User: The target is a lysozyme from Alphaproteobacteria: MKMSTEGLIALIGHEAIVLSRYRDTRGVWTIGVGHTKEAGGLDPESFADRLSLPEAVELLRTDIARYESEVRDAVSVPLQQHEFDALVSFHYNTGAIARATLTETLNAGNRVLAGEQFLNWLKPPAIRRRREAEHALFLTGAYPAPLATLYPADGEGRVLWAEGIQVDTRAILSMAANGGAAA

The starting minibinder is: MTEEEVRRRANDLYEEQWRKLDDILDEIQEDEDNVDHDAFDEAEREFERELTRELREFLSSLPGATVREEDADGDKKVIVQVPGFPELTRTIRR

Model: Every structure and every effect on binding described here comes from computation, not experiment.

User: Is D12R+Q29S something I'd regret ordering, binding-wise?

Model: Probably; predicted binding gets far worse. In the starting design, Asp12 in the binder's first helix forms a salt bridge with target Arg158, while loop residue Gln29 hydrogen-bonds to target Asn120 and Lys123. The variant has no reliable placement. Arginine may repel Arg158 and serine may be too short to reach Asn120, but neither is tested alone. The starting design remains the template, the one to build on.

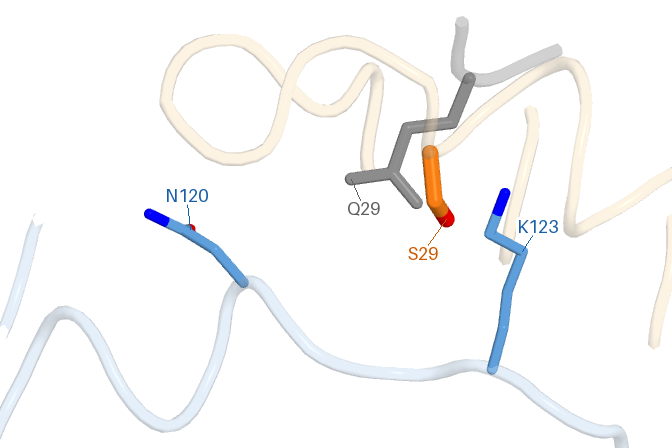
Q29S, overlaid on the earlier pose near target Asn120 and Lys123, with the old side chain gray, the new one orange and target residues blue. These views use one predicted model apiece and draw its polar contacts as dashes; a bond that most other predictions lack is treated as absent in the text.

User: Tag the N11Q+E46R variant with one of: better, worse, tie.

Model: Better, by prediction. Asn11 in the binder's first helix only grazes target Val159 and Trp161. Gln11 hydrogen-bonds to both backbones and rests against Trp161, plausibly thanks to its extra methylene. Binder position 46, in the second helix, makes no lasting contact either way, while binder Asp73 gains a backbone hydrogen bond to target Arg129. The credit can't be divided, and both substitutions enter the template.

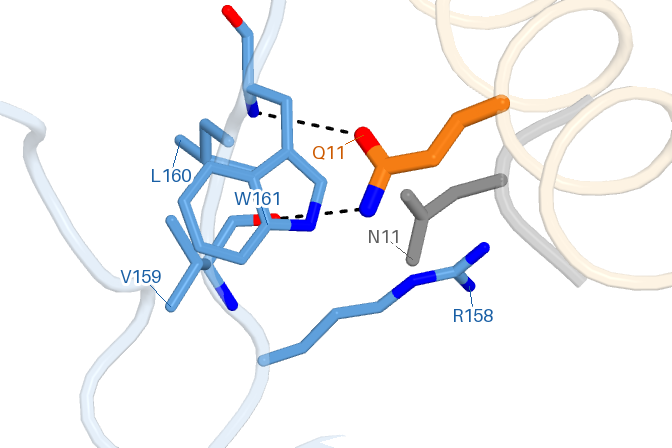
N11Q beside target Arg158, Val159, Leu160 and Trp161.

User: Is E32Y+D33S an upgrade over the template?

Model: No, it's a large predicted downgrade. In this binder loop, Glu32 pairs with target Arg99 and touches Trp121, while binder Asp33 hydrogen-bonds to target Thr101 and Trp121. The variant's position is uncertain, but removing both carboxylates probably unravels that network.

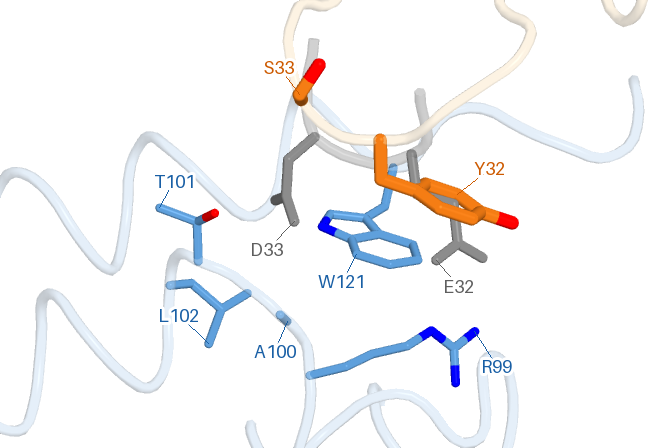
E32Y+D33S, overlaid on the earlier pose near target Arg99, Thr101 and Trp121.

User: I need a binder at least as good as the template. Does A10V clear that bar?

Model: No, it's predicted to fall far short, with no dependable bound arrangement. Ala10 in the binder's first helix has no stable target contact, so the contacts don't explain this. Valine's branched side chain may suit the helix poorly.

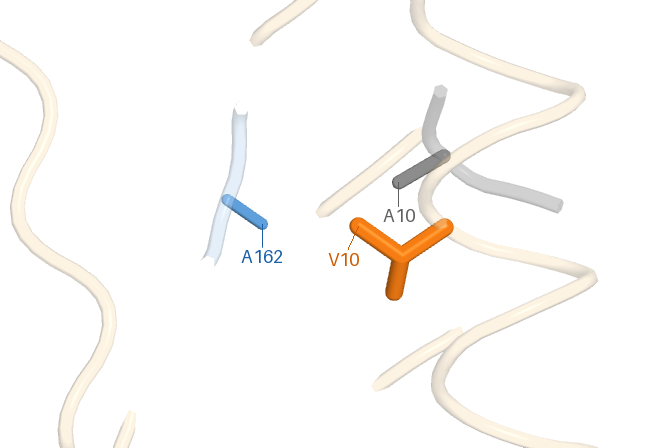
A10V near target Ala162.

User: Does W18A+H37P improve binding, or is it a liability?

Model: It's a severe predicted liability. Binder Trp18 lies against target Thr25, Pro124 and Pro125 and hydrogen-bonds to the Pro125 backbone. Binder His37 only skims target Leu119, Asn120 and Leu122. No convincing complex emerges: alanine gives up a broad ring surface, and proline may also disturb the second helix.

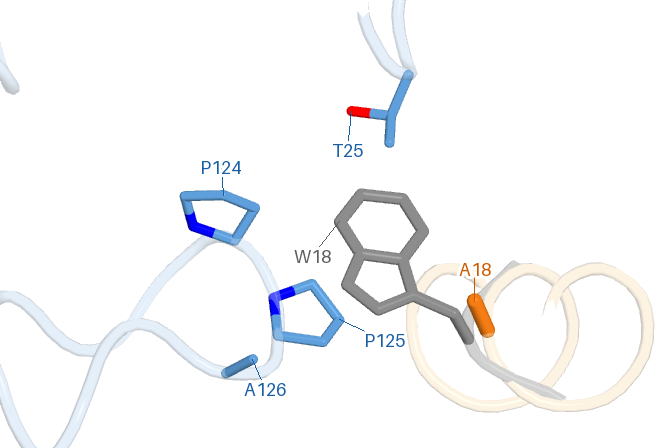
W18A, overlaid on the earlier pose near target Thr25, Pro124 and Pro125.

User: Identify the impact of V35W+D41Y on binding strength.

Model: Predicted strength decreases sharply. Val35 in a binder loop sits against target Asn120, and Asp41 in the binder's second helix forms a salt bridge with target Arg128. The new contacts can't be assigned, but tryptophan may be too bulky, and tyrosine lacks the charge for that bridge.

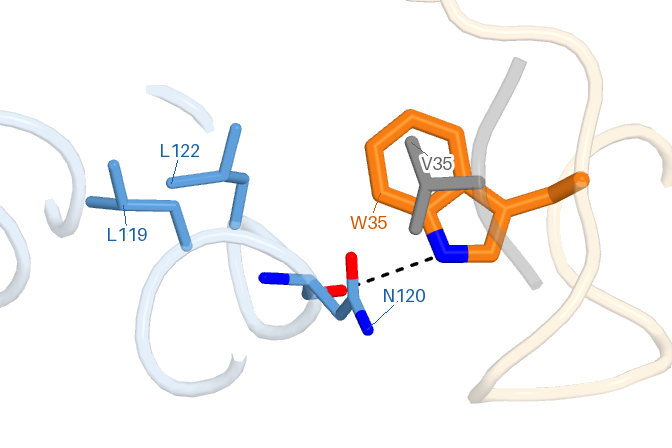
V35W near target Leu119, Asn120 and Leu122.

User: Would I regret ordering A10V+T66E+I92V?

Model: Probably; modelled binding gets worse. None of these binder positions, one helical and two in strands, holds a target contact before or after, though binder Asp73 loses its backbone hydrogen bond to target Arg129. The drop is milder than with A10V alone, for reasons the contacts don't reveal.

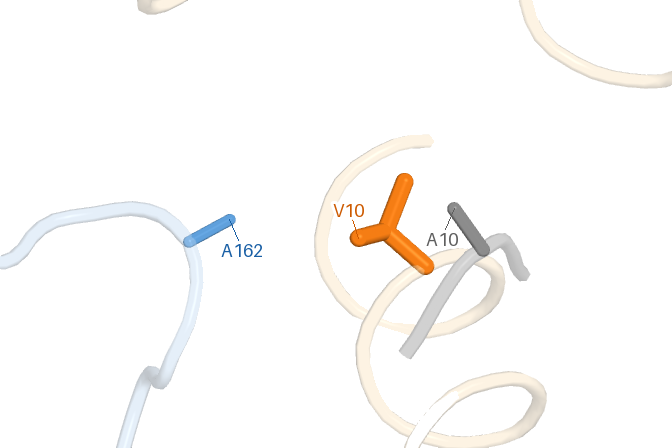
A10V in this variant, near target Ala162.

User: How would you tag D22F: better, worse or tie?

Model: Worse, by a wide predicted margin. Asp22 in the binder's first helix forms a salt bridge with target Arg26 and touches target Pro125. With phenylalanine the binder finds no clear seat, suggesting that the lost charge, the added bulk or both are costly.

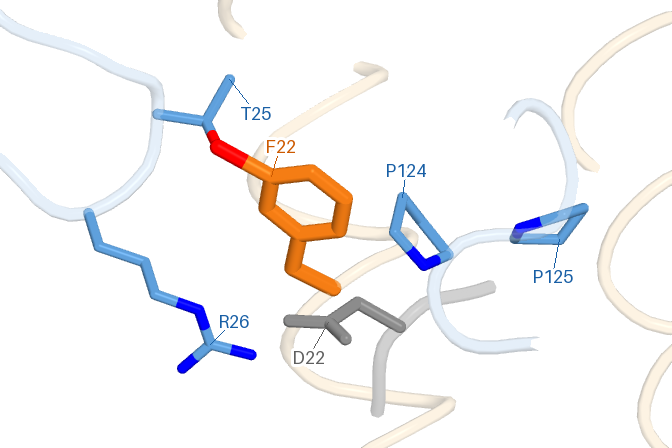
D22F near target Thr25, Arg26, Pro124 and Pro125.

User: Is Q11V+D26Y+G74Q an upgrade for binding?

Model: No, it's a steep computed downgrade, without a trustworthy pose. Valine cannot supply binder Gln11's side-chain hydrogen bonds, and tyrosine cannot replace binder Asp26's salt bridge to target Lys123. Binder Gly74, a loop residue just brushing target Arg129, also gives up its flexibility. Any of these could contribute.

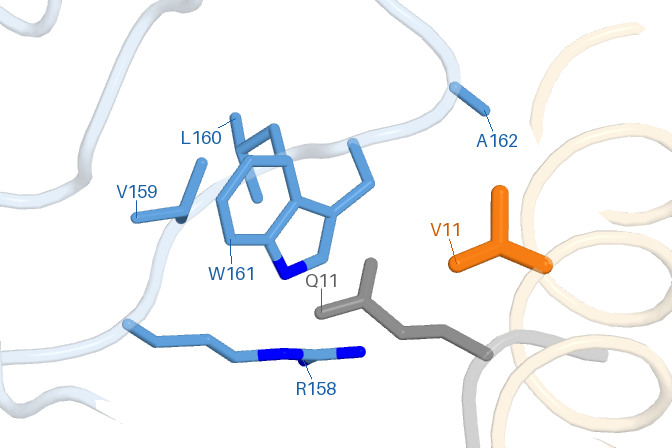
Q11V near target Arg158, Val159 and Trp161.

User: Does D73Y+R93V at least match the template?

Model: No, its expected binding falls far short. In the binder's loops, Asp73 bonds through its backbone to target Arg129, and Arg93 lightly touches target Ala126 and Tyr151. The variant can't be placed reliably, and those modest contacts don't readily explain so large a loss.

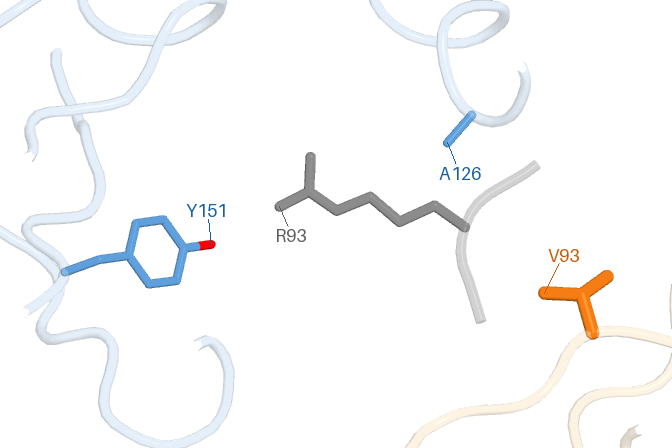
R93V, overlaid on the earlier pose near target Ala126 and Tyr151.

User: Is W18A+D22F an improvement or a liability?

Model: It's a major predicted liability. Binder Trp18 and Asp22 sit a helical turn apart and both touch target Pro125. The variant has no settled pose, so a new ring at 22 apparently doesn't replace the one lost at 18, consistent with D22F alone.

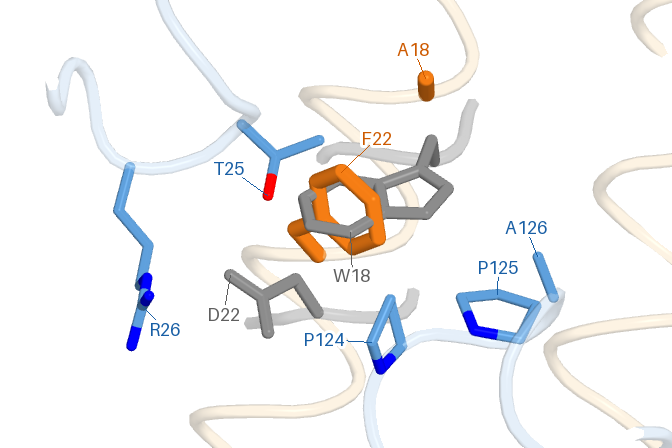
W18A+D22F near target Thr25, Arg26, Pro124 and Pro125.

User: What is the impact of Q11M+G74E on binding strength?

Model: Computed strength decreases greatly, and the new contacts are uncertain. Methionine is about as long as binder Gln11 but cannot donate its hydrogen bonds to target Val159 and Trp161. Glutamate might suit target Arg129 in charge, yet replacing glycine could strain the binder loop.

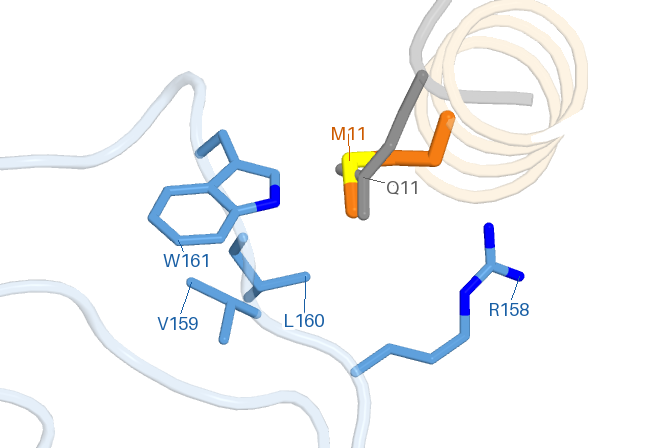
Q11M near target Arg158, Val159 and Trp161.

User: Is Q11W alone an order I'd regret?

Model: Probably; predicted binding gets far worse, with no credible docking. This variant isolates binder position 11. Glutamine's slim amide reaches the backbone of target Val159 and Trp161, where a bulky indole probably cannot fit and bond in the same way.

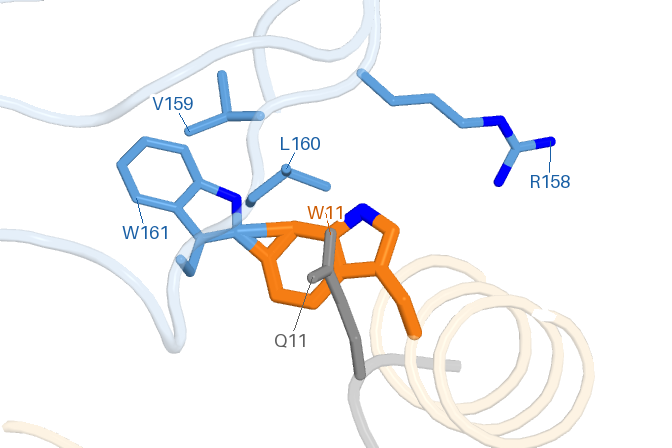
Q11W near target Arg158, Val159 and Trp161.

User: Tag W18E+D33E+H37K as better, worse or tie.

Model: Much worse, as modelled, and its placement is unresolved. Glutamate replaces binder Trp18's ring with a charge poorly suited to the target's prolines. D33E keeps its charge, but the extra length may misalign the bonds to target Thr101 and Trp121. Binder His37 has only glancing contacts to lose, though no substitution can be singled out.

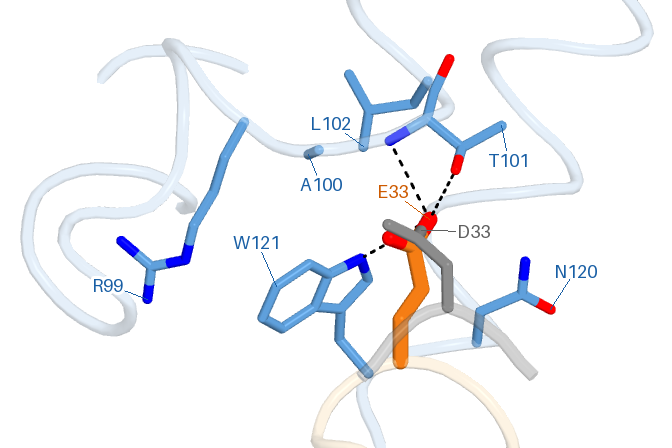
D33E near target Thr101, Asn120 and Trp121.

User: Is F47Y+R56K+T66E an upgrade over the template?

Model: Yes, it's a predicted upgrade. Binder positions 47 and 56 in the second helix and 66 in the first strand make no persistent target contact before or after. The contacts leave the gain unexplained; an effect on the binder's own fold is possible. All three join the template.

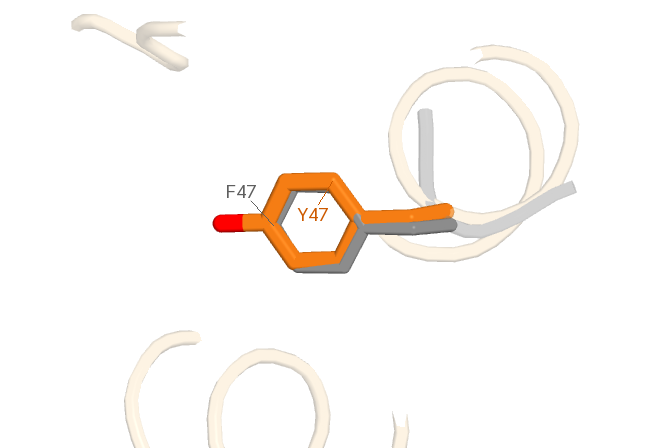
F47Y, with no target residue close enough to draw.

User: I need to match the template or beat it. Does R90H clear that bar?

Model: Yes, and it's predicted to surpass it. Arg90 in the binder's third strand grazes target Ala162, whereas His90 keeps no regular contact. Nearby, binder Arg93 gains a hydrogen bond to target Tyr151, so the benefit may be indirect. R90H is carried forward.

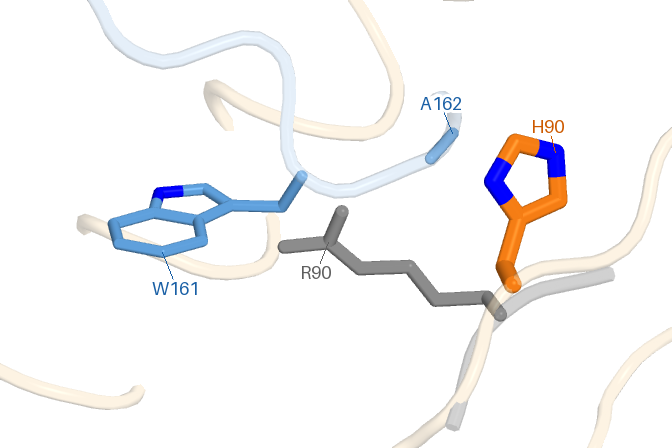
R90H near target Trp161 and Ala162.

User: Does Q11N+L21A+F85Y improve binding, or is it a liability?

Model: It's a predicted liability. Binder Asn11 keeps the hydrogen bonds to target Val159 and Trp161 but loses glutamine's packing against target Arg158 and Trp161. Binder Ala21 still touches target Pro125, with less surface to offer than leucine, and binder loop position 85 stays out of contact. Reduced packing may outweigh the removal of a close approach between two positive charges, binder Arg94 and target Arg128.

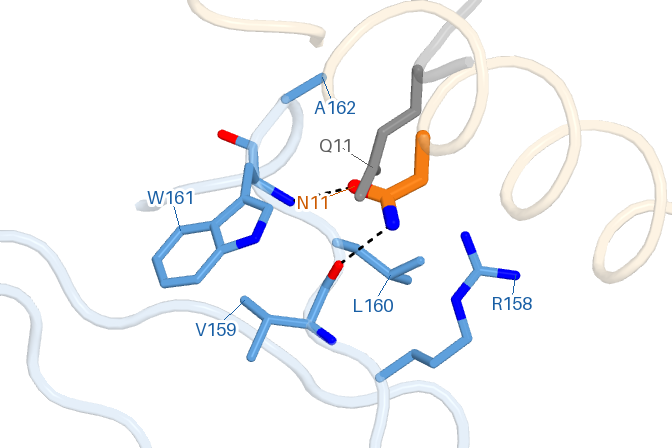
Q11N near target Arg158, Val159 and Trp161.

User: Which design comes out best overall?

Model: The one carrying N11Q+E46R+F47Y+R56K+T66E+R90H. It is predicted to bind far better than the start, with a confidently modelled interface. Its sequence is: MTEEEVRRRAQDLYEEQWRKLDDILDEIQEDEDNVDHDAFDEAERRYERELTRELKEFLSSLPGAEVREEDADGDKKVIVQVPGFPELTHTIRR

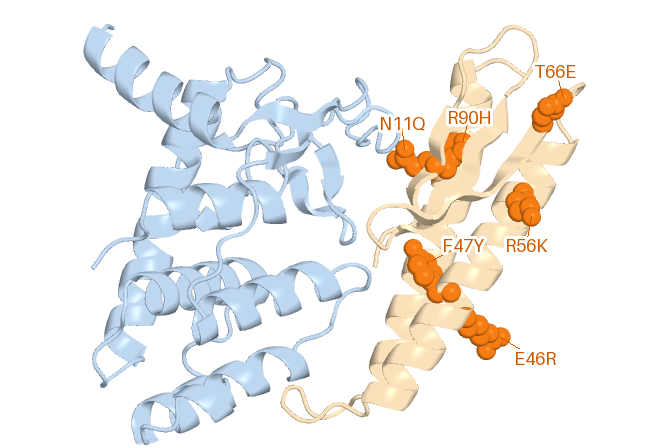
The final complex, with the target pale blue, the binder pale orange and side chains that differ from the start as orange spheres.

User: What does this target want from a binder?

Model: The predictions favor a first helix with glutamine at 11, able both to bond to the target backbone and to pack against target Trp161. They also favor a broad aromatic ring at 18 and leucines at 21 and 25 around target Pro125, with a small acidic residue at 22.

Around these, binder acids meet the target's positive charges: Asp12 and Glu15 with Arg158, Asp26 with Lys123, Glu32 with Arg99, Asp41 and Glu44 with Arg128, and Asp75 with Arg129. Binder Asp33 adds hydrogen bonds to target Thr101 and Trp121. Of these positions, only 11 and 22 are tested singly; the rest are inferred from contacts and combined substitutions.

The predictions disfavor swapping interface acids for aromatic or positive residues, removing the ring at 18, putting hydrophobic side chains at 11 and placing valine at 10. They leave room for gains outside the direct contacts, as at binder position 90, while the main interface stays intact.